# Interface substitutions in a minibinder against an Fe-S metabolism associated protein

The target is the Fe-S metabolism associated domain-containing protein from Ruthenibacterium lactatiformans.

Target sequence: MTFEAREQRLLQNYRMLENDLDRFDWIIQKGLSLKDKNVTERIESNRIDSCDSGLWMTVSEQEGKIQVSISSDALLVQGVASLAAELVEGLTIDEALLVDENFPDKLYGDNIITPQRCASLKEILYRIRKYAEAWKKG

Starting binder: RPGRAERLAEALRALVERLPLPEEVATQFRSLLGEPPSASDAVIVELYKRNVRRFLPRLPPEYRREFERVLDAN

Predicted complex (target, then binder):
Amino acid sequence: MTFEAREQRLLQNYRMLENDLDRFDWIIQKGLSLKDKNVTERIESNRIDSCDSGLWMTVSEQEGKIQVSISSDALLVQGVASLAAELVEGLTIDEALLVDENFPDKLYGDNIITPQRCASLKEILYRIRKYAEAWKKG
Amino acid sequence: RPGRAERLAEALRALVERLPLPEEVATQFRSLLGEPPSASDAVIVELYKRNVRRFLPRLPPEYRREFERVLDAN
């Protein structure tokens, strides 16, 4: 499934939710279902600077496929970061070059996808695309 | 003067630290009970209750009752 197809499915699912409780719960379930097998180290280079609540991520490659590791103590922050993981986990390097880091602008939720969380999601997607670009260079 | 959500979270954290839960379940509880979302106390309380109840069937009944007691008190 392409990044664009993943985007459309995620947007459809998010937009079908009618209230804050259901939106929070949906995002929390995403974060809670994330297996903690690829816990990222909480060092400065891994930190997503736009997030005050502490969010760390790494991107790596295994067998030509993107892998994303996320670490945060904040419930909703981990859930939002898991949205980025859902969009990109398992993409090939060539598919990851097509990641649109501005996709989070299409998400809407006054209490859920705040400006800070939108910026954090953009930064995650940006790092993934840059990782793929660096890989192609060499 | 902590609100309902904060009091419930504190009580749940105390259970997670006291009870010998399987580490995978304890990790999920700690993730749930981290920094709360920016929402009303009522919304956050319901989020906690929904998610705690999803975890309970994986636990022995005596641990389950401990958590249910805390949920009912809040």
């Amino acid at each position: 499934m392409t990044f664009e197809a993943r985007e459309q499915r995620l947007l459809q699912n998010y937009r079908m939710l009618e209230n804050d409780l259901d939106r929070f719960d949906w995002i929390i379930q995403k974060g809670l279902s994330l297996k903690d097998k690829n816990v990222t180290e909480r060092i400065e280079s891994n930190r997503i600077d736009s997030c005050d609540s502490g969010l760390w991520m790494t991107v790596s490659e295994q067998e030509g496929k993107i892998q994303v590791s996320i670490s945060s103590d904040a419930l909703l922050v981990q859930g939002v970061a898991s949205l980025a993981a859902e969009l990109v986990e398992g993409l090939t390097i060539d598919e990851a070059l097509l990641v649109d880091e501005n996709f989070p602008d299409k998400l809407y939720g006054d209490n859920i996808i705040t400006p800070q969380r939108c910026a954090s999601l953009k930064e995650i997607l940006y790092r993934i695309r840059k990782y793929a670009e660096a890989w192609k260079k060499g | 003067r902590p609100g309902r959500a904060e009091r419930l979270a504190e009580a749940l954290r105390a259970l997670v630290e006291r009870l010998p839960l399987p580490e995978e379940v304890a990790t999920q509880f700690r993730s749930l009970l981290g920094e709360p979302p920016s929402a009303s106390d009522a919304v956050i309380v319901e989020l906690y209750k929904r998610n705690v109840r999803r975890f309970l069937p994986r636990l022995p009944p005596e641990y389950r009752r401990e958590f249910e007691r805390v949920l009912d008190a809040n």

All structures and binding outcomes here are computed predictions, not measurements.

## Helices 2 and 3 and the connecting loop

The first mutant combines S38P and N51V, and its predicted binding is much stronger than that of the starting binder. In the loop, S38 only grazes the target, whereas proline rests against target F24. On helix 3, valine trades a hydrogen bond to target D25 for packing against target I28. Both substitutions add nonpolar contact, a plausible source of the gain, but their contributions cannot be separated. This mutant becomes the reference, the design on which further substitutions are made and judged.

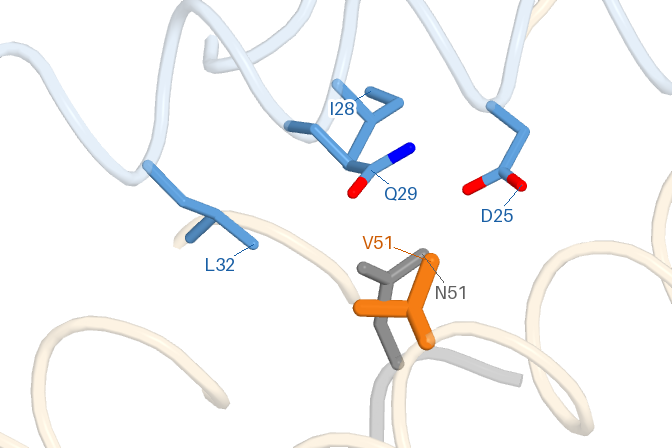
N51V is shown near target D25, I28, Q29 and L32, with the old side chain gray, the new one orange and target residues blue. In every panel, a dashed line is a polar contact in that particular model; the text follows the consensus of the predictions, so the two can differ.

Pairing L32Y on helix 2 with R54F on helix 3 is predicted to diminish binding sharply. In the reference, binder L32 lies against target L75, and R54 forms a salt bridge with target D25. The mutant cannot be placed reliably on the target, so its contacts are unknown and neither aromatic ring can be singled out. The reference is kept.

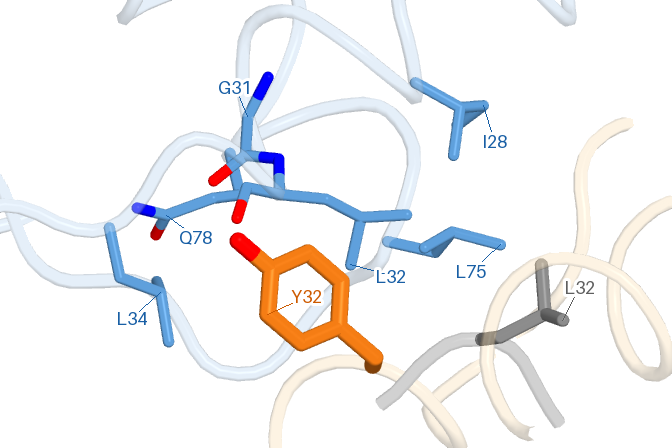
Binder L32Y is shown among target I28, L32, L75 and Q78.

With L32Q alone, predicted binding is essentially unchanged. Glutamine leaves target L75 to form a hydrogen bond with target Q29 and touch target L32. The binder shifts, gaining backbone hydrogen bonds from E35 to target D73 and L75 while losing the packing of its own Q28, P38 and V51. These changes may cancel out, and leucine stays.

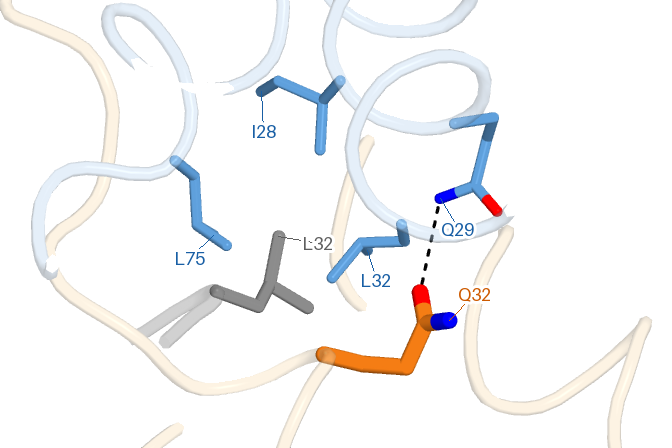
Binder L32Q appears beside target I28, Q29, L32 and L75.

Q28T, also on helix 2, is predicted to boost binding. The shorter threonine makes lighter contact with target L32 than glutamine does in this model, so local packing does not explain the gain. Elsewhere, binder E35 acquires a salt bridge with target R117, which may contribute. T28 is carried forward.

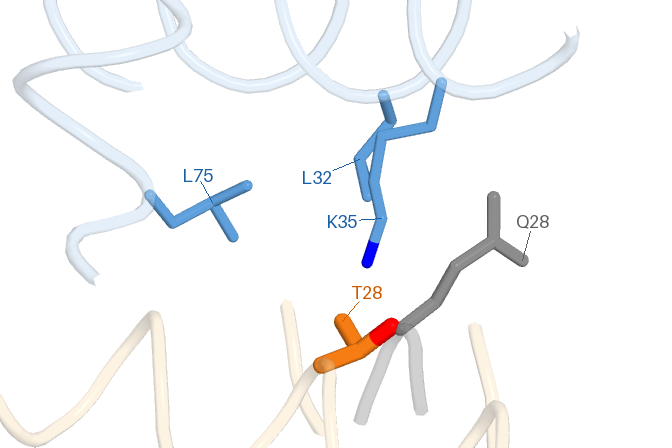
Q28T is drawn with target L32, K35 and L75.

Predicted binding is improved by S31Q, one turn along the same helix. Serine already packs against target L75 and shares a backbone hydrogen bond with it. Glutamine keeps both interactions, and its longer amide side chain adds hydrogen bonds to target Q78 and the backbone of target S72, probably anchoring the helix more firmly. Binder P37 and P38 also gain contact with target L76 and T114, respectively. Q31 joins the reference.

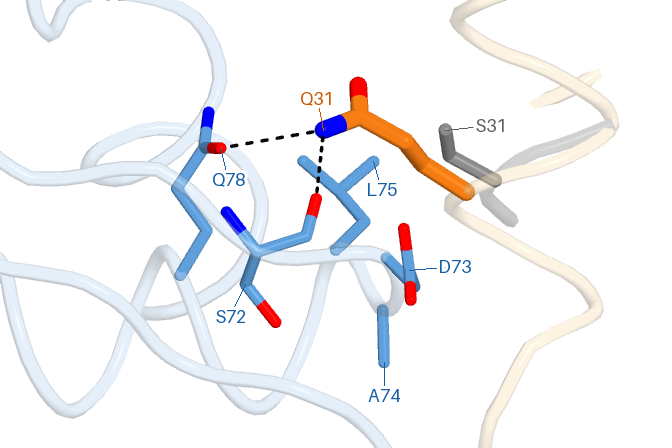
S31Q is shown with target S72, D73, A74, L75 and Q78.

The triple mutant E10A, G34R and P57D has stronger predicted binding. Glycine at the end of helix 2 hardly reaches the target, while arginine lies along target S53, D73 and A74 and donates a hydrogen bond to the backbone of target D52. Binder positions 10 and 57, on helices 1 and 3, make no lasting target contact before or after. G34R is thus the likeliest contributor, although it is not tested alone. All three substitutions are retained.

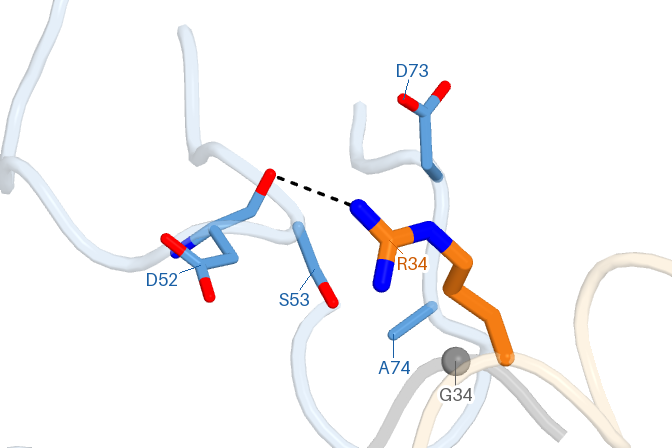
G34R appears alongside target D52, S53, D73 and A74.

P36Y leaves predicted binding about the same. Proline and tyrosine at this loop position both merely brush target L76, so the larger ring finds little extra surface to cover. The substitution is not adopted.

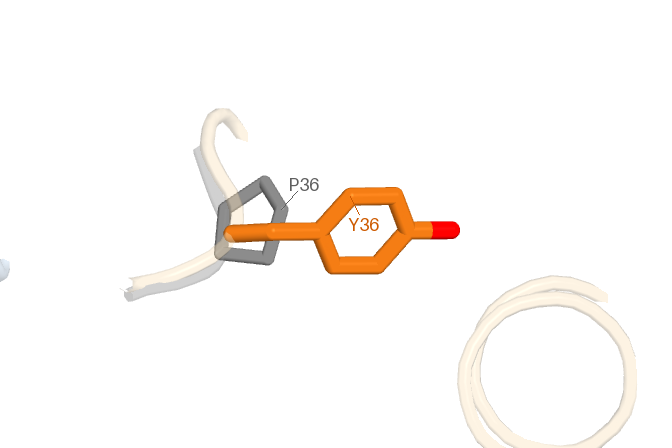
P36Y is shown with no target residue close enough to draw.

## Contacts around target F24 and D25

Predicted binding is reduced when V43F, L47F and V51R are introduced together on helix 3. Both phenylalanines still touch target L21 and F24, and R51 adds a salt bridge with target D25. However, binder A39, E46 and R50 lose packing against target F24, L21 and D25, respectively. The three larger side chains may hold their neighbours away from the surface, and the reference stands.

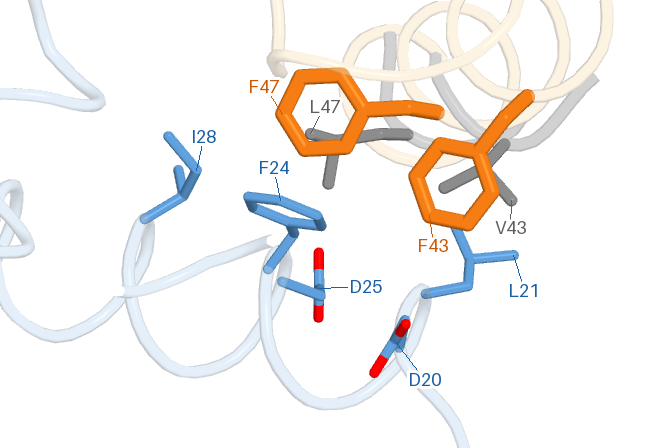
L47F and V43F are drawn with target D20, L21, F24, D25 and I28.

A mutant carrying P37L, V51Y and R54Y shows much weaker predicted binding. Loop residue 37 moves from target F24 to target L76. Y51 forms hydrogen bonds with target D25 and spreads over target I28, Q29 and L32, but Y54 gives up the arginine's salt bridge and finds no steady partner. The new contacts apparently fail to offset the losses, and none of the three is kept.

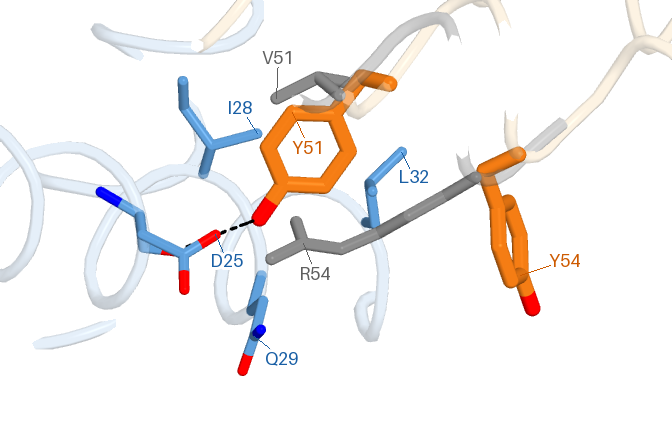
V51Y and R54Y are shown near target D25, I28, Q29 and L32.

Together, L47I and R54Y greatly reduce predicted binding. Isoleucine, which branches closer to the backbone than leucine, no longer reaches target I28. Y54 touches target L32 in place of the salt bridge to target D25, and farther away binder R34 loses most of its contacts. R54Y is shared with the preceding mutant, which makes it suspect without isolating its effect. Both substitutions are discarded.

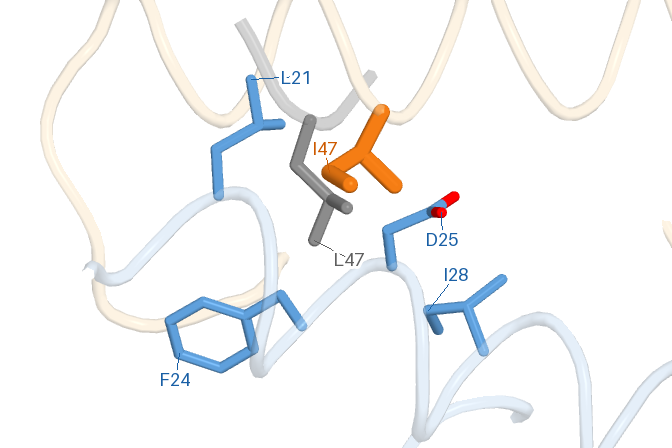
L47I appears with target L21, F24, D25 and I28.

The loop substitutions E35T and A39G are predicted to diminish binding substantially. Threonine preserves the hydrogen bond to target S53 but has no charge to pair with target R117. Glycine lacks the methyl group that A39 sets against target F24, and may also loosen the loop. Binder Q31 and R34 each lose a hydrogen bond as well, suggesting that the disturbance extends into helix 2. The reference keeps E35 and A39.

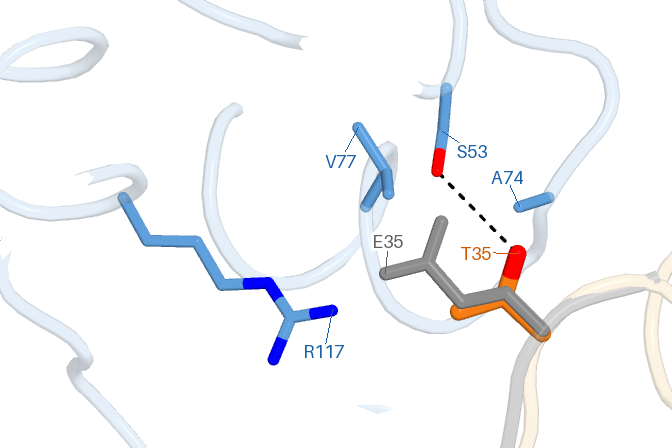
E35T is drawn beside target S53, A74, V77 and R117.

Reversing a helix 3 charge with R54E leaves predicted binding roughly unchanged. Glutamate replaces the salt bridge to target D25 with a nearby like charge, but forms a hydrogen bond to target Q29, while binder P37 gains contact with target L76. The salt bridge therefore seems replaceable by another polar interaction. R54 remains in the reference.

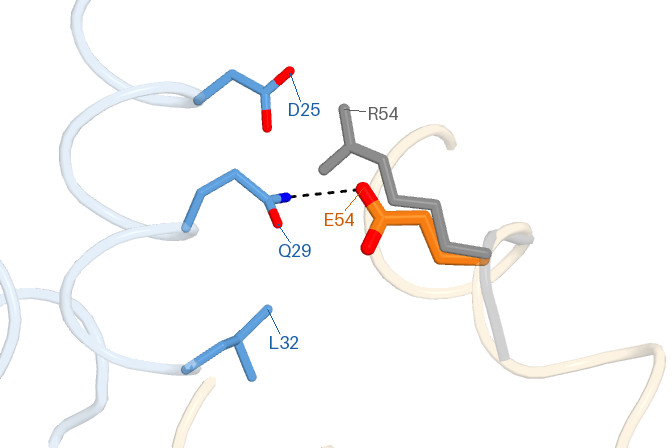
R54E is shown near target D25, Q29 and L32.

At the same position, R54M makes predicted binding weaker. Methionine lies against target Q29 and L32 without a salt bridge or hydrogen bond. Binder V51 also loses target I28, and Q31 loses its bond to target Q78. Taken with R54E and the aromatic combinations, this suggests that position 54 benefits more from a polar interaction than from nonpolar packing. Methionine is not retained.

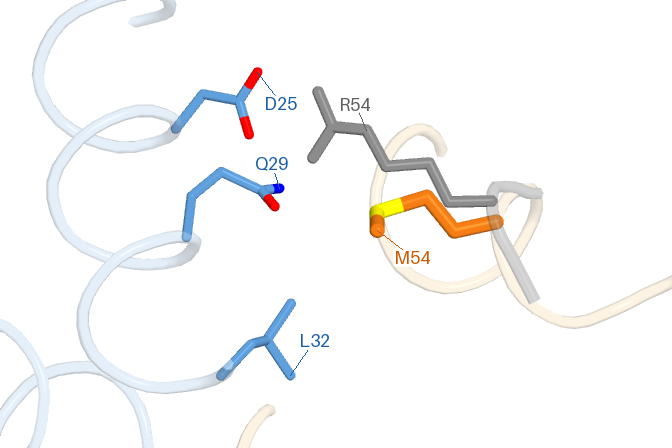
R54M is shown near target D25, Q29 and L32.

## Helix 2 and the surface around target L75

Predicted binding is reduced by the binder substitution L32A. Alanine scarcely reaches target L75, which leucine packs against, and binder R34 and P38 lose contacts too. Since glutamine is tolerated here, the position appears to need enough length to meet the target, though not necessarily a hydrophobic side chain. Leucine is kept.

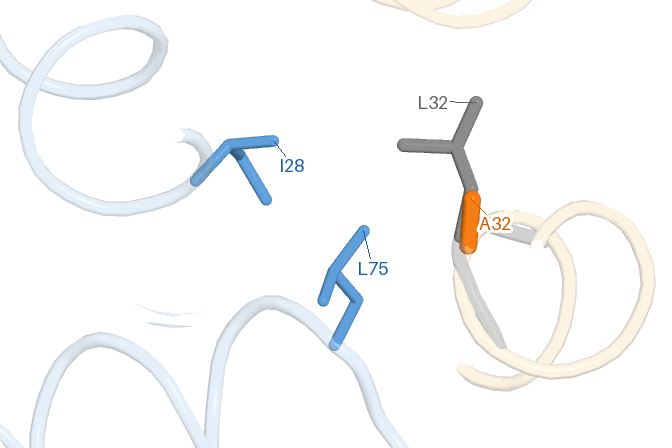
Binder L32A appears with target I28 and L75.

With Q31V and P38L, predicted binding is far weaker. Valine touches target A74 and L75, but all of the glutamine's hydrogen bonds to the target disappear. In the loop, leucine only skims the surface where proline sits against target F24 and T114. Binder R34 also loses most of its contacts, and binder E24 approaches the like-charged target D36. Either substitution could account for the decline, and neither is carried forward.

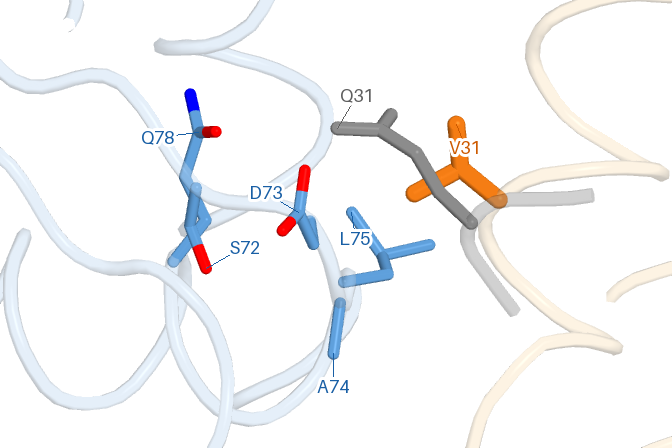
Q31V is drawn with target S72, D73, A74, L75 and Q78.

R30Y has no appreciable effect on predicted binding. Arginine makes only glancing contact with target D73 and tyrosine makes no steady contact, consistent with a helix 2 position at the margin of the interface. The reference is retained.

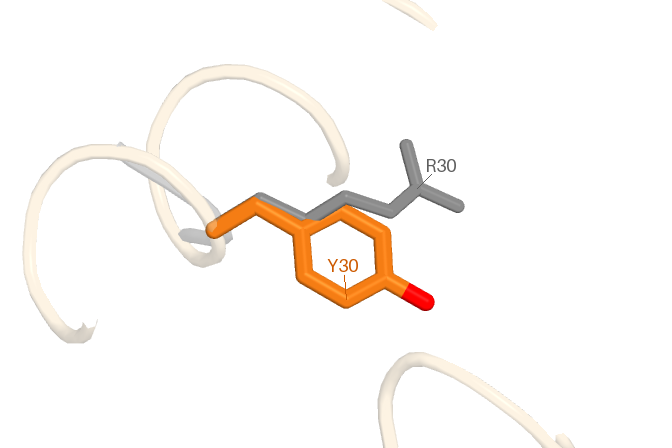
R30Y is shown with no target residue within drawing range.

## The assembled interface

The best design carries E10A, Q28T, S31Q, G34R, S38P, N51V and P57D. Its interface is modelled with confidence, and its predicted binding is much stronger than that of the starting binder.

Final binder: RPGRAERLAAALRALVERLPLPEEVATTFRQLLREPPPASDAVIVELYKRVVRRFLDRLPPEYRREFERVLDAN

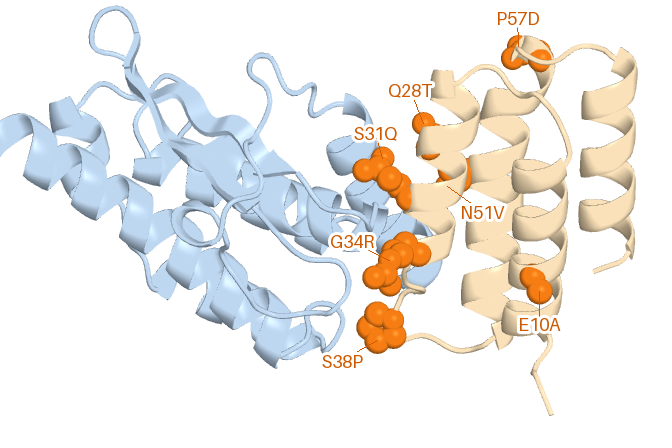
The whole complex shows the target in pale blue and the binder in pale orange, with side chains that differ from the start as orange spheres.

The predictions favor compact nonpolar side chains over target L21, F24 and I28, supplied by binder P37, P38, A39, V43, L47 and V51. Beside this patch, binder R50 pairs with target D22 and D25, and position 54 does best with a polar interaction, from either arginine or glutamate. Binder T28 and F55 rest against target L32, with threonine preferred to glutamine at position 28.

Around target L75, the predictions favor a hydrogen-bonding glutamine at binder position 31 and a side chain of about leucine's length at position 32. Next to these, binder R34 reaches the backbone of target D52, and an acidic residue at binder position 35 pairs with target R117.

The predictions disfavor alanine at binder position 32 and methionine at 54. Aromatic replacements at 43, 47, 51 and 54, changes to the loop's contacting residues, and valine at 31 also accompany weaker predicted binding, although that evidence comes only from combined substitutions.